User: How can a minibinder cover a site where oily side chains sit among charges and exposed backbone groups that need polar partners? The target is a HicB family antitoxin.

Target sequence: MKKKDHYLKIVEWSEEDQCYVGSIPGWIGKCCHGDNEEDVYRQLCQILDEWIEIYENDNIPLPPGISGKKFSGKFQLRVDSDLHKALAIRAMQANESLNSFCSKILRKTILQTGHLKANNCIERD

Starting binder, 72 residues: SAVRELKRELLAEGVHAEQFLRRLDYAARRSSGAARREYREFQRELSAFIDELERRGVSYKRREALAREFIQ

The predicted pose of the binder on its target:
Amino acid sequence: MKKKDHYLKIVEWSEEDQCYVGSIPGWIGKCCHGDNEEDVYRQLCQILDEWIEIYENDNIPLPPGISGKKFSGKFQLRVDSDLHKALAIRAMQANESLNSFCSKILRKTILQTGHLKANNCIERD
Amino acid sequence: SAVRELKRELLAEGVHAEQFLRRLDYAARRSSGAARREYREFQRELSAFIDELERRGVSYKRREALAREFIQ
């Protein structure tokens, strides 16, 4: 596994710039762009290779990559009181804890976008 | 000055602002005395400028154009 594989590489479409923008969060940041998503990814890889070589040639420690970071799953979220009340009520209606209800919504929106896992009893319209 | 020479070199290469910040960090780590202070001072100035543009919601391409003018 190459050293550059330890760093998160993001390619995102920018509506304002009308192009893809490439970034390496936690180290280089936003650093390239283009009309072709695959080309922007390739640019990110080249940029990483260049910076890794620079650091290593001068014996400078590489920044930590994403693989070395642990996520506990715990964080604080602040919301306005109207949203808090709505979430609490909806969780009660579903007979779920607030935490469980919120976790399900976040998972559906963030991790399952474009990929719905049926549990065999659910009909799609 | 050391910073001026680095600016000229990197502007000619057309590097992006974030790469510019990394080259400043690299140069500062390899330097001492006045040269190191010059690199670190400009690094902080450029970083603060970019952070302000991001807080204002400036797009990537516009941020890069403004950063290039700032560096000059």

Reply: The starting design leans on the target's strands and a nearby acidic loop, using binder S59, Y60, K61 and R63. From the binder's second helix, R22 reaches target W51. All structures here are models, and effects on binding are computed from them, not measured.

User: The first candidate is Y60S/K61N. Binder Y60 lies against target V21 and K30 through H33, while K61 meets target D17 and C19. What happens?

Reply: The pair is predicted to weaken binding greatly, leaving no reliable pose. Losing nonpolar bulk over the strands may be responsible, though neither mutation is tested alone.

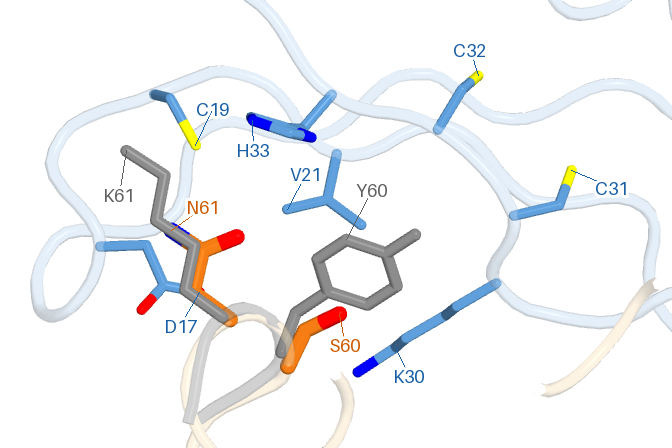
Y60S/K61N laid onto the earlier pose near target D17, V21 and H33, with old side chains gray, new ones orange and target residues blue. Only one of the repeated predictions is pictured each time, with dashes for its possible hydrogen bonds; some don't hold up in repeat predictions, and the text doesn't count them.

User: What about R23K/S59E/K61T? Binder R23 has no steady partner, S59 touches target E16, and both S59 and K61 hydrogen-bond to target D17.

Reply: Predicted binding weakens sharply, and the binder cannot be placed with confidence. Glutamate beside two target acids may be repelled.

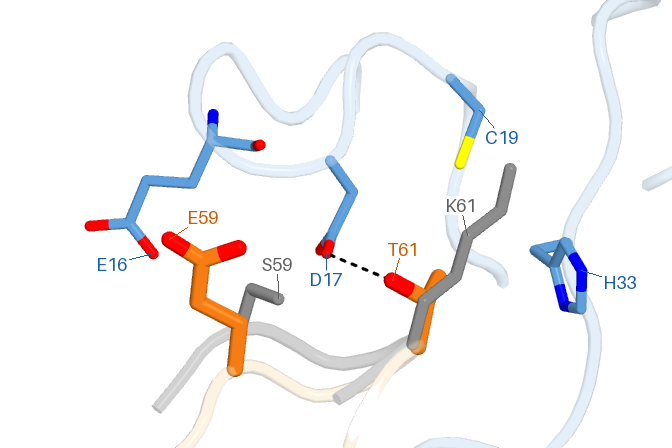
K61T/S59E near target E16, D17 and C19.

User: And R23A/Y60L, changing that unengaged arginine and the tyrosine over the strands?

Reply: This is predicted to strengthen binding and becomes the baseline. Binder A23 touches target W51, while L60 retains target V21, K30 and the backbone bond to D17. Binder H16, E18 and Q19 gain hydrogen bonds, suggesting that the second helix settles closer.

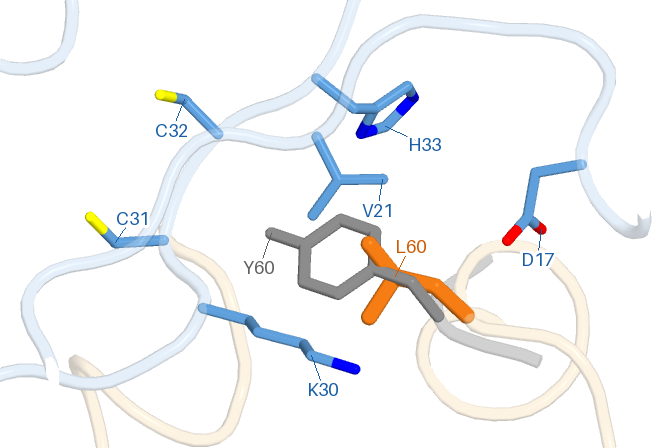
Y60L beside target V21, K30 and H33.

User: Next is Y26R/R63W. Binder Y26 now contacts target W51, I54, Y55, D58 and I60; binder R63 sits near the like charge of target K30.

Reply: Binding is predicted to weaken severely, with no dependable pose. Arginine probably suits the tyrosine's largely nonpolar surroundings poorly, although the tryptophan may contribute.

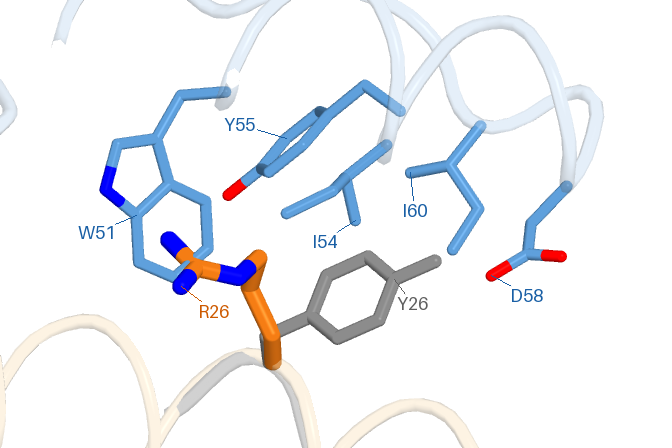
Y26R on the earlier pose, among target W51, I54 and Y55.

User: How does Q19I/R22L fare? Binder Q19 hydrogen-bonds to target W51, and R22 to the backbone of target W27.

Reply: It strengthens predicted binding, and both mutations carry forward. Binder I19 meets target C31 and W51, while L22 nestles among target W27, I28, W51 and Y55. Burying this oily patch plausibly outweighs the lost hydrogen bonds.

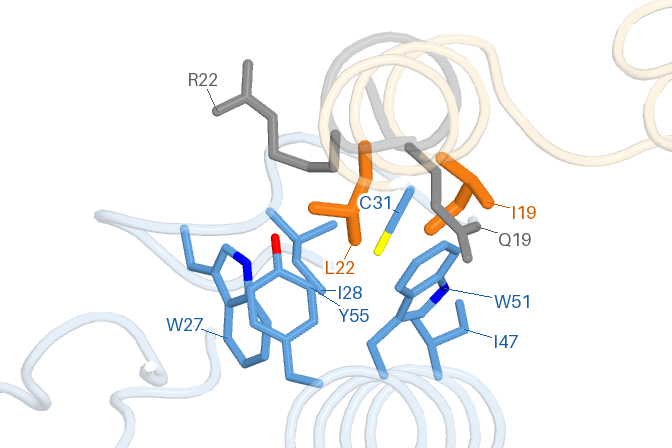
R22L/Q19I with target W27, C31 and W51.

User: Consider H16P/I19Q. Binder H16 hydrogen-bonds to target H33 and the C31 backbone; I19 touches target C31 and W51.

Reply: Together they are predicted to weaken binding greatly. No trustworthy pose emerges, perhaps because two neighboring attachments change at once.

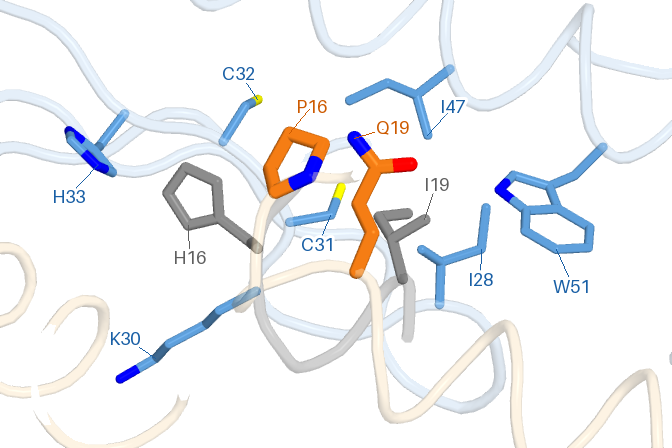
I19Q/H16P near target C31, H33 and W51.

User: What of A23M/S59Y, where binder A23 touches target W51 and S59 bonds to target D17?

Reply: Predicted binding is about the same, so the baseline stays. Binder M23 keeps target W51, and Y59 rests on target E16 and D17 without the hydrogen bond. Gains and losses elsewhere may cancel.

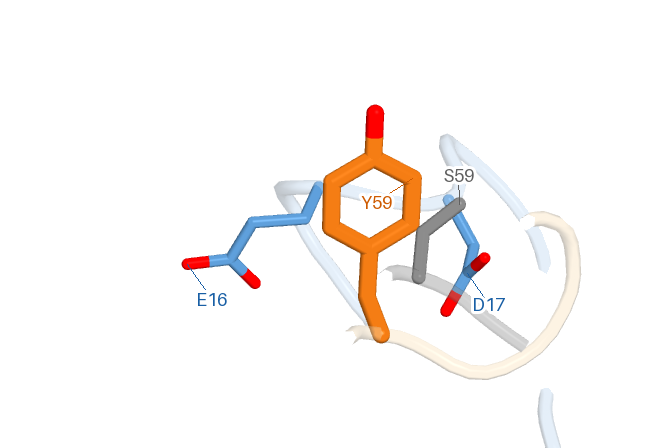
S59Y beside target E16 and D17.

User: And A23L/S59H, replacing those same two residues?

Reply: That is predicted to weaken binding. Both positions keep their partners, while binder I19 loses target W51. The previous candidate loses that too, so the contacts leave the difference unexplained.

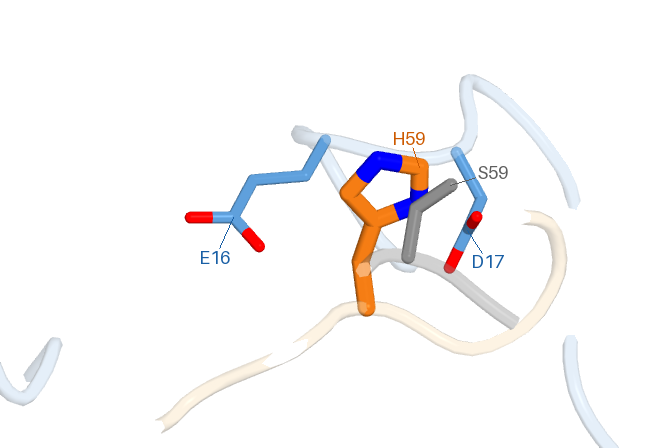
S59H beside target E16 and D17.

User: Next comes L22W/G57H. Binder L22 sits in the aromatic patch, and G57 only grazes target E16.

Reply: A large weakening is predicted, without a convincing pose. Tryptophan may be too bulky for the space leucine fills, though G57H could also disturb the binder's loop.

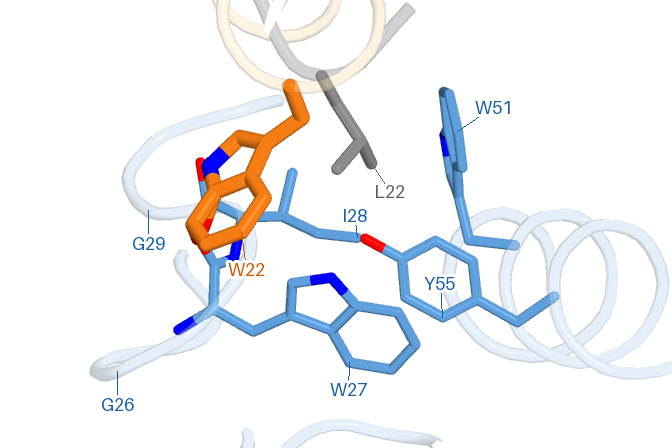
L22W among target W27, W51 and Y55.

User: What about E18H/S59K? Binder E18 lies along target G29 and K30, and S59 against target E16 and D17.

Reply: This candidate is predicted to weaken binding markedly, and its placement is uncertain. Removing an acid near target K30 may hurt; adding a positive charge by the acidic loop does not rescue the pair.

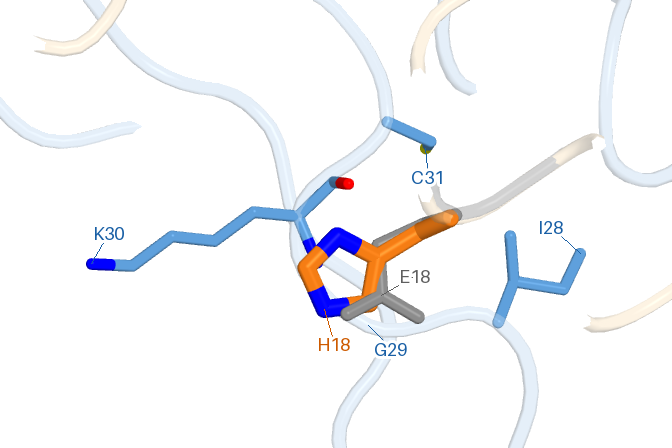
E18H near target G29 and K30.

User: And H16P/R44E/L60Y? Binder H16 bonds to target C31 and H33, R44 has no lasting contact, and L60 covers target V21 and K30.

Reply: The trio is predicted to strengthen binding and becomes the baseline. Binder P16 rests on target C31, E44 stays unengaged, and the restored Y60 adds target C32 and H33. Binder D25 also bonds to target Y55. Broader strand coverage may repay the lost histidine bonds, but no single mutation can be credited.

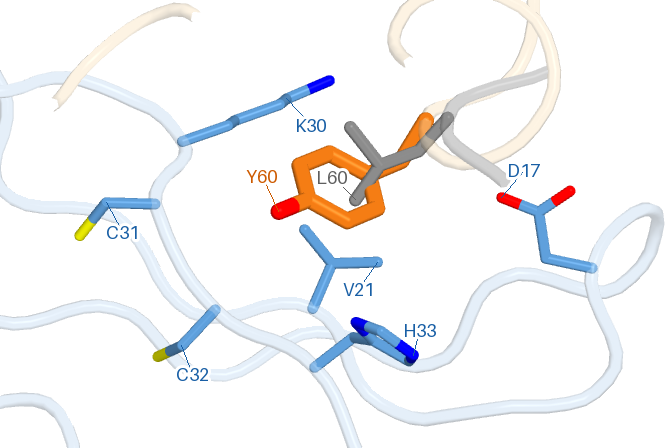
L60Y with target V21, C32 and H33.

User: What does L22E/Y60D do? These binder residues cover the aromatic patch and the strands, respectively.

Reply: It weakens predicted binding drastically, with no credible pose. Burying carboxylates on both surfaces would probably cost too much in lost hydration.

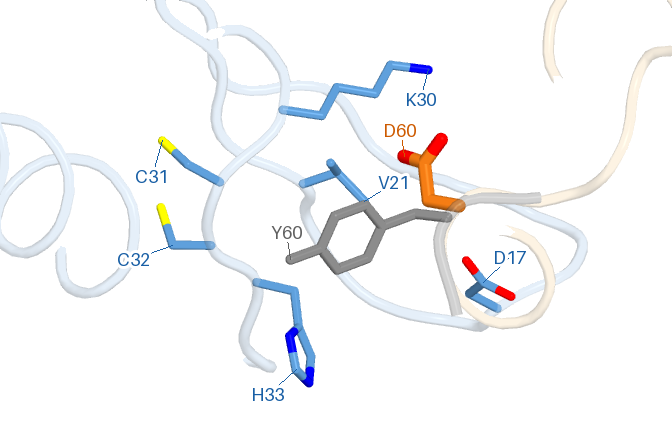
Y60D on the earlier pose, near target D17, V21 and K30.

User: Then A23L/K61Y? Binder A23 now just brushes target W51, and K61 contacts target D17.

Reply: Binding is predicted to weaken. Binder L23 reaches target W51 and Y61 adds target C19 and H33, but binder I19 loses target W51 and Y60 loses target C32. The larger side chains may displace more useful packing.

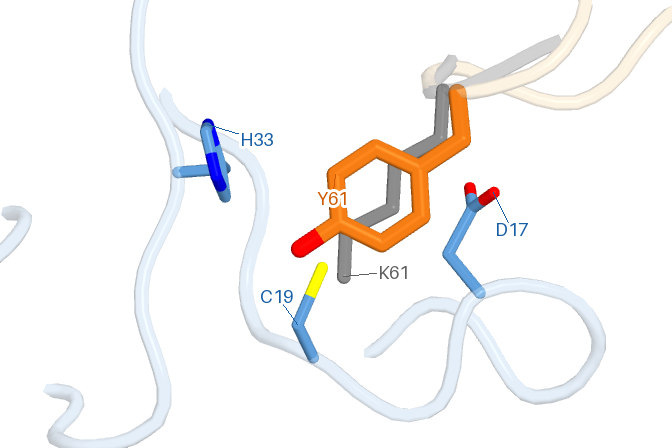
K61Y beside target D17, C19 and H33.

User: How about I19Q/A23M? Binder I19 touches target C31 and W51, with A23 at that tryptophan's edge.

Reply: Little change is predicted, and the baseline holds. Binder Q19 hydrogen-bonds to target W51 while M23 lies against it, possibly offsetting lost packing. Glutamine at 19 is therefore tolerable in this setting.

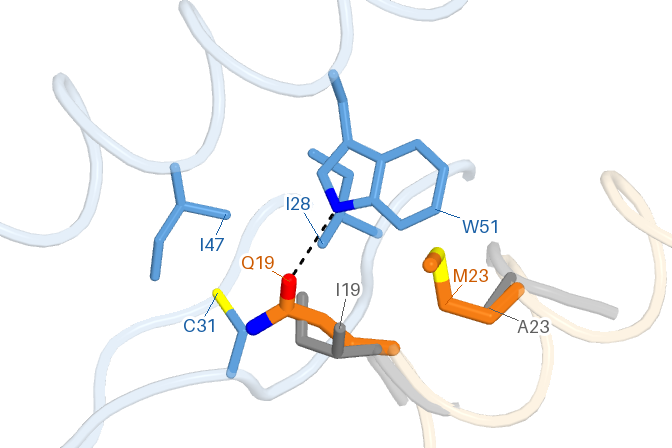
I19Q/A23M near target I28, C31 and W51.

User: And I19Q/L22H, which also replaces the leucine among target W27, I28, W51 and Y55?

Reply: This pairing is predicted to weaken binding greatly, even though binder H22 keeps those neighbors and hydrogen-bonds to target W27 and Y55. Binder Q19 again bonds to target W51. Since the previous candidate tolerates Q19, the likelier cost is burying a polar ring at 22.

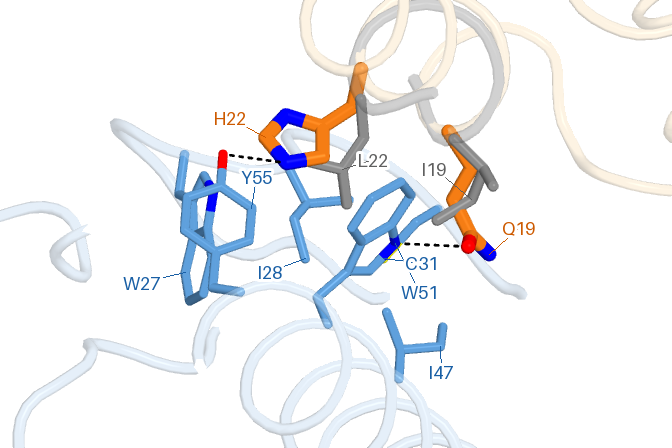
L22H/I19Q among target W27, W51 and Y55.

User: Consider E18K/D25P/S59T. Binder E18 lines target I28 through K30, D25 bonds to target Y55, and S59 to target D17.

Reply: Predicted binding weakens steeply. Binder T59 preserves serine's contacts, K18 shifts to target C31 and the I28 backbone, and P25 has no steady partner. Proline may distort the second helix, since binder I19, L22 and Y26 all lose some packing; the charge reversal could also matter.

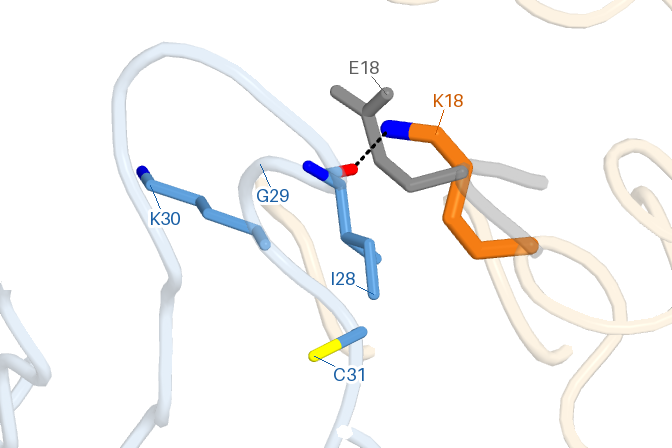
E18K near target I28, K30 and C31.

User: What about R30N/R62H? Binder R30 forms a salt bridge with target D58, and R62 scarcely reaches target D17.

Reply: Binding is predicted to stay much the same, and neither mutation is kept. Binder N30 hydrogen-bonds to target D58, apparently an adequate substitute, while H62 remains peripheral.

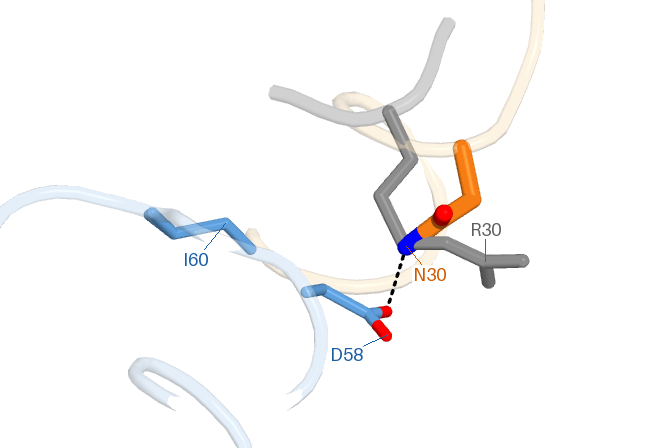
R30N beside target D58 and I60.

User: And Y26W/E54Y? Binder Y26 spans the target surface from W51 to I60, while binder E54 skims target K30.

Reply: The prediction is essentially unchanged, as is the baseline. Binder W26 keeps target W51, I54, Y55 and the D58 hydrogen bond, while binder Y54 leans on target K30. Another aromatic hydrogen-bond donor seems acceptable at 26.

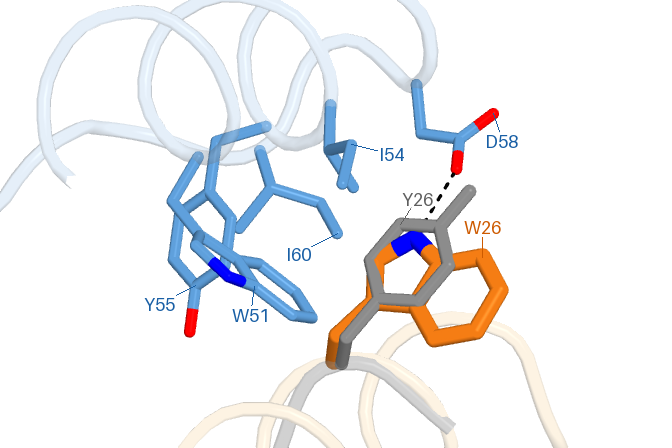
Y26W with target W51, Y55 and D58.

User: What of Y26R/S59R/R63F? Binder Y26 covers that same surface, S59 meets the acidic loop, and R63 bonds to the target's K30 backbone.

Reply: These are predicted to weaken binding greatly, and no pose is reliable. Both candidates containing Y26R fare badly, which suggests the ring matters, but both also replace binder R63.

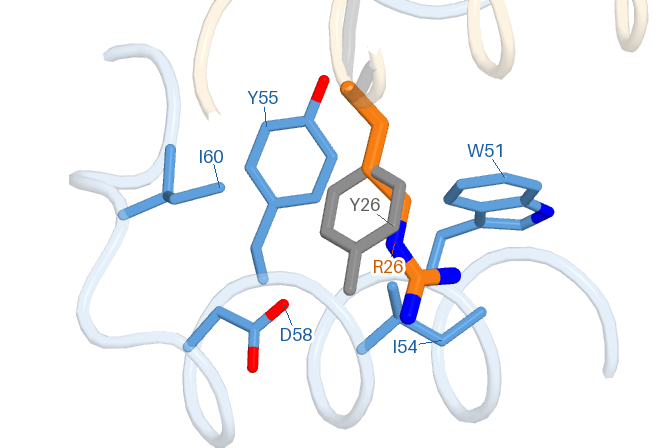
Y26R on the earlier pose, near target W51, D58 and I60.

User: Which design comes out best, and what does this target want?

Reply: The best carries H16P/Q19I/R22L/R23A/R44E, with Y60 restored. It has a confidently modelled interface and is predicted to bind far more strongly than the start.

Final sequence: SAVRELKRELLAEGVPAEIFLLALDYAARRSSGAARREYREFQEELSAFIDELERRGVSYKRREALAREFIQ

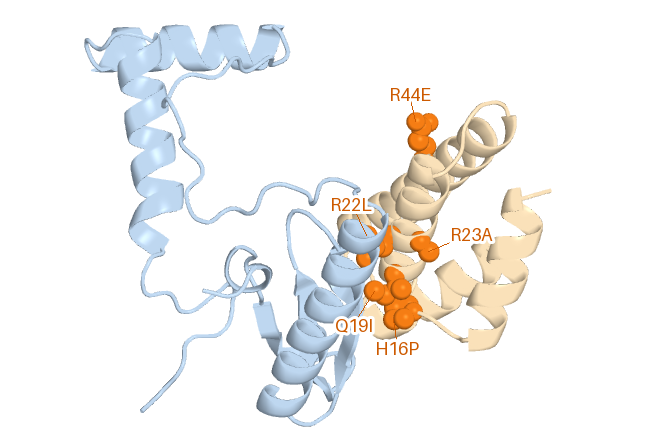
The final complex, target pale blue and binder pale orange, with side chains that differ from the start as orange spheres.

The predictions favor a nonpolar helical face around target W51: leucine at binder position 22, isoleucine at the more forgiving 19, and tyrosine or tryptophan at 26 to pack and hydrogen-bond to target D58. Alanine suffices at 23. Over the target's strands, they favor tyrosine or leucine at binder position 60, with binder S59 and K61 holding target D17. Polar binder residues E18, D25, R30 and R63 line the rim.

They disfavor combinations that put polar or oversized residues at binder position 22, charge at 26 or 60, or proline within the second helix. Extra hydrogen bonds alone do not assure stronger predicted binding.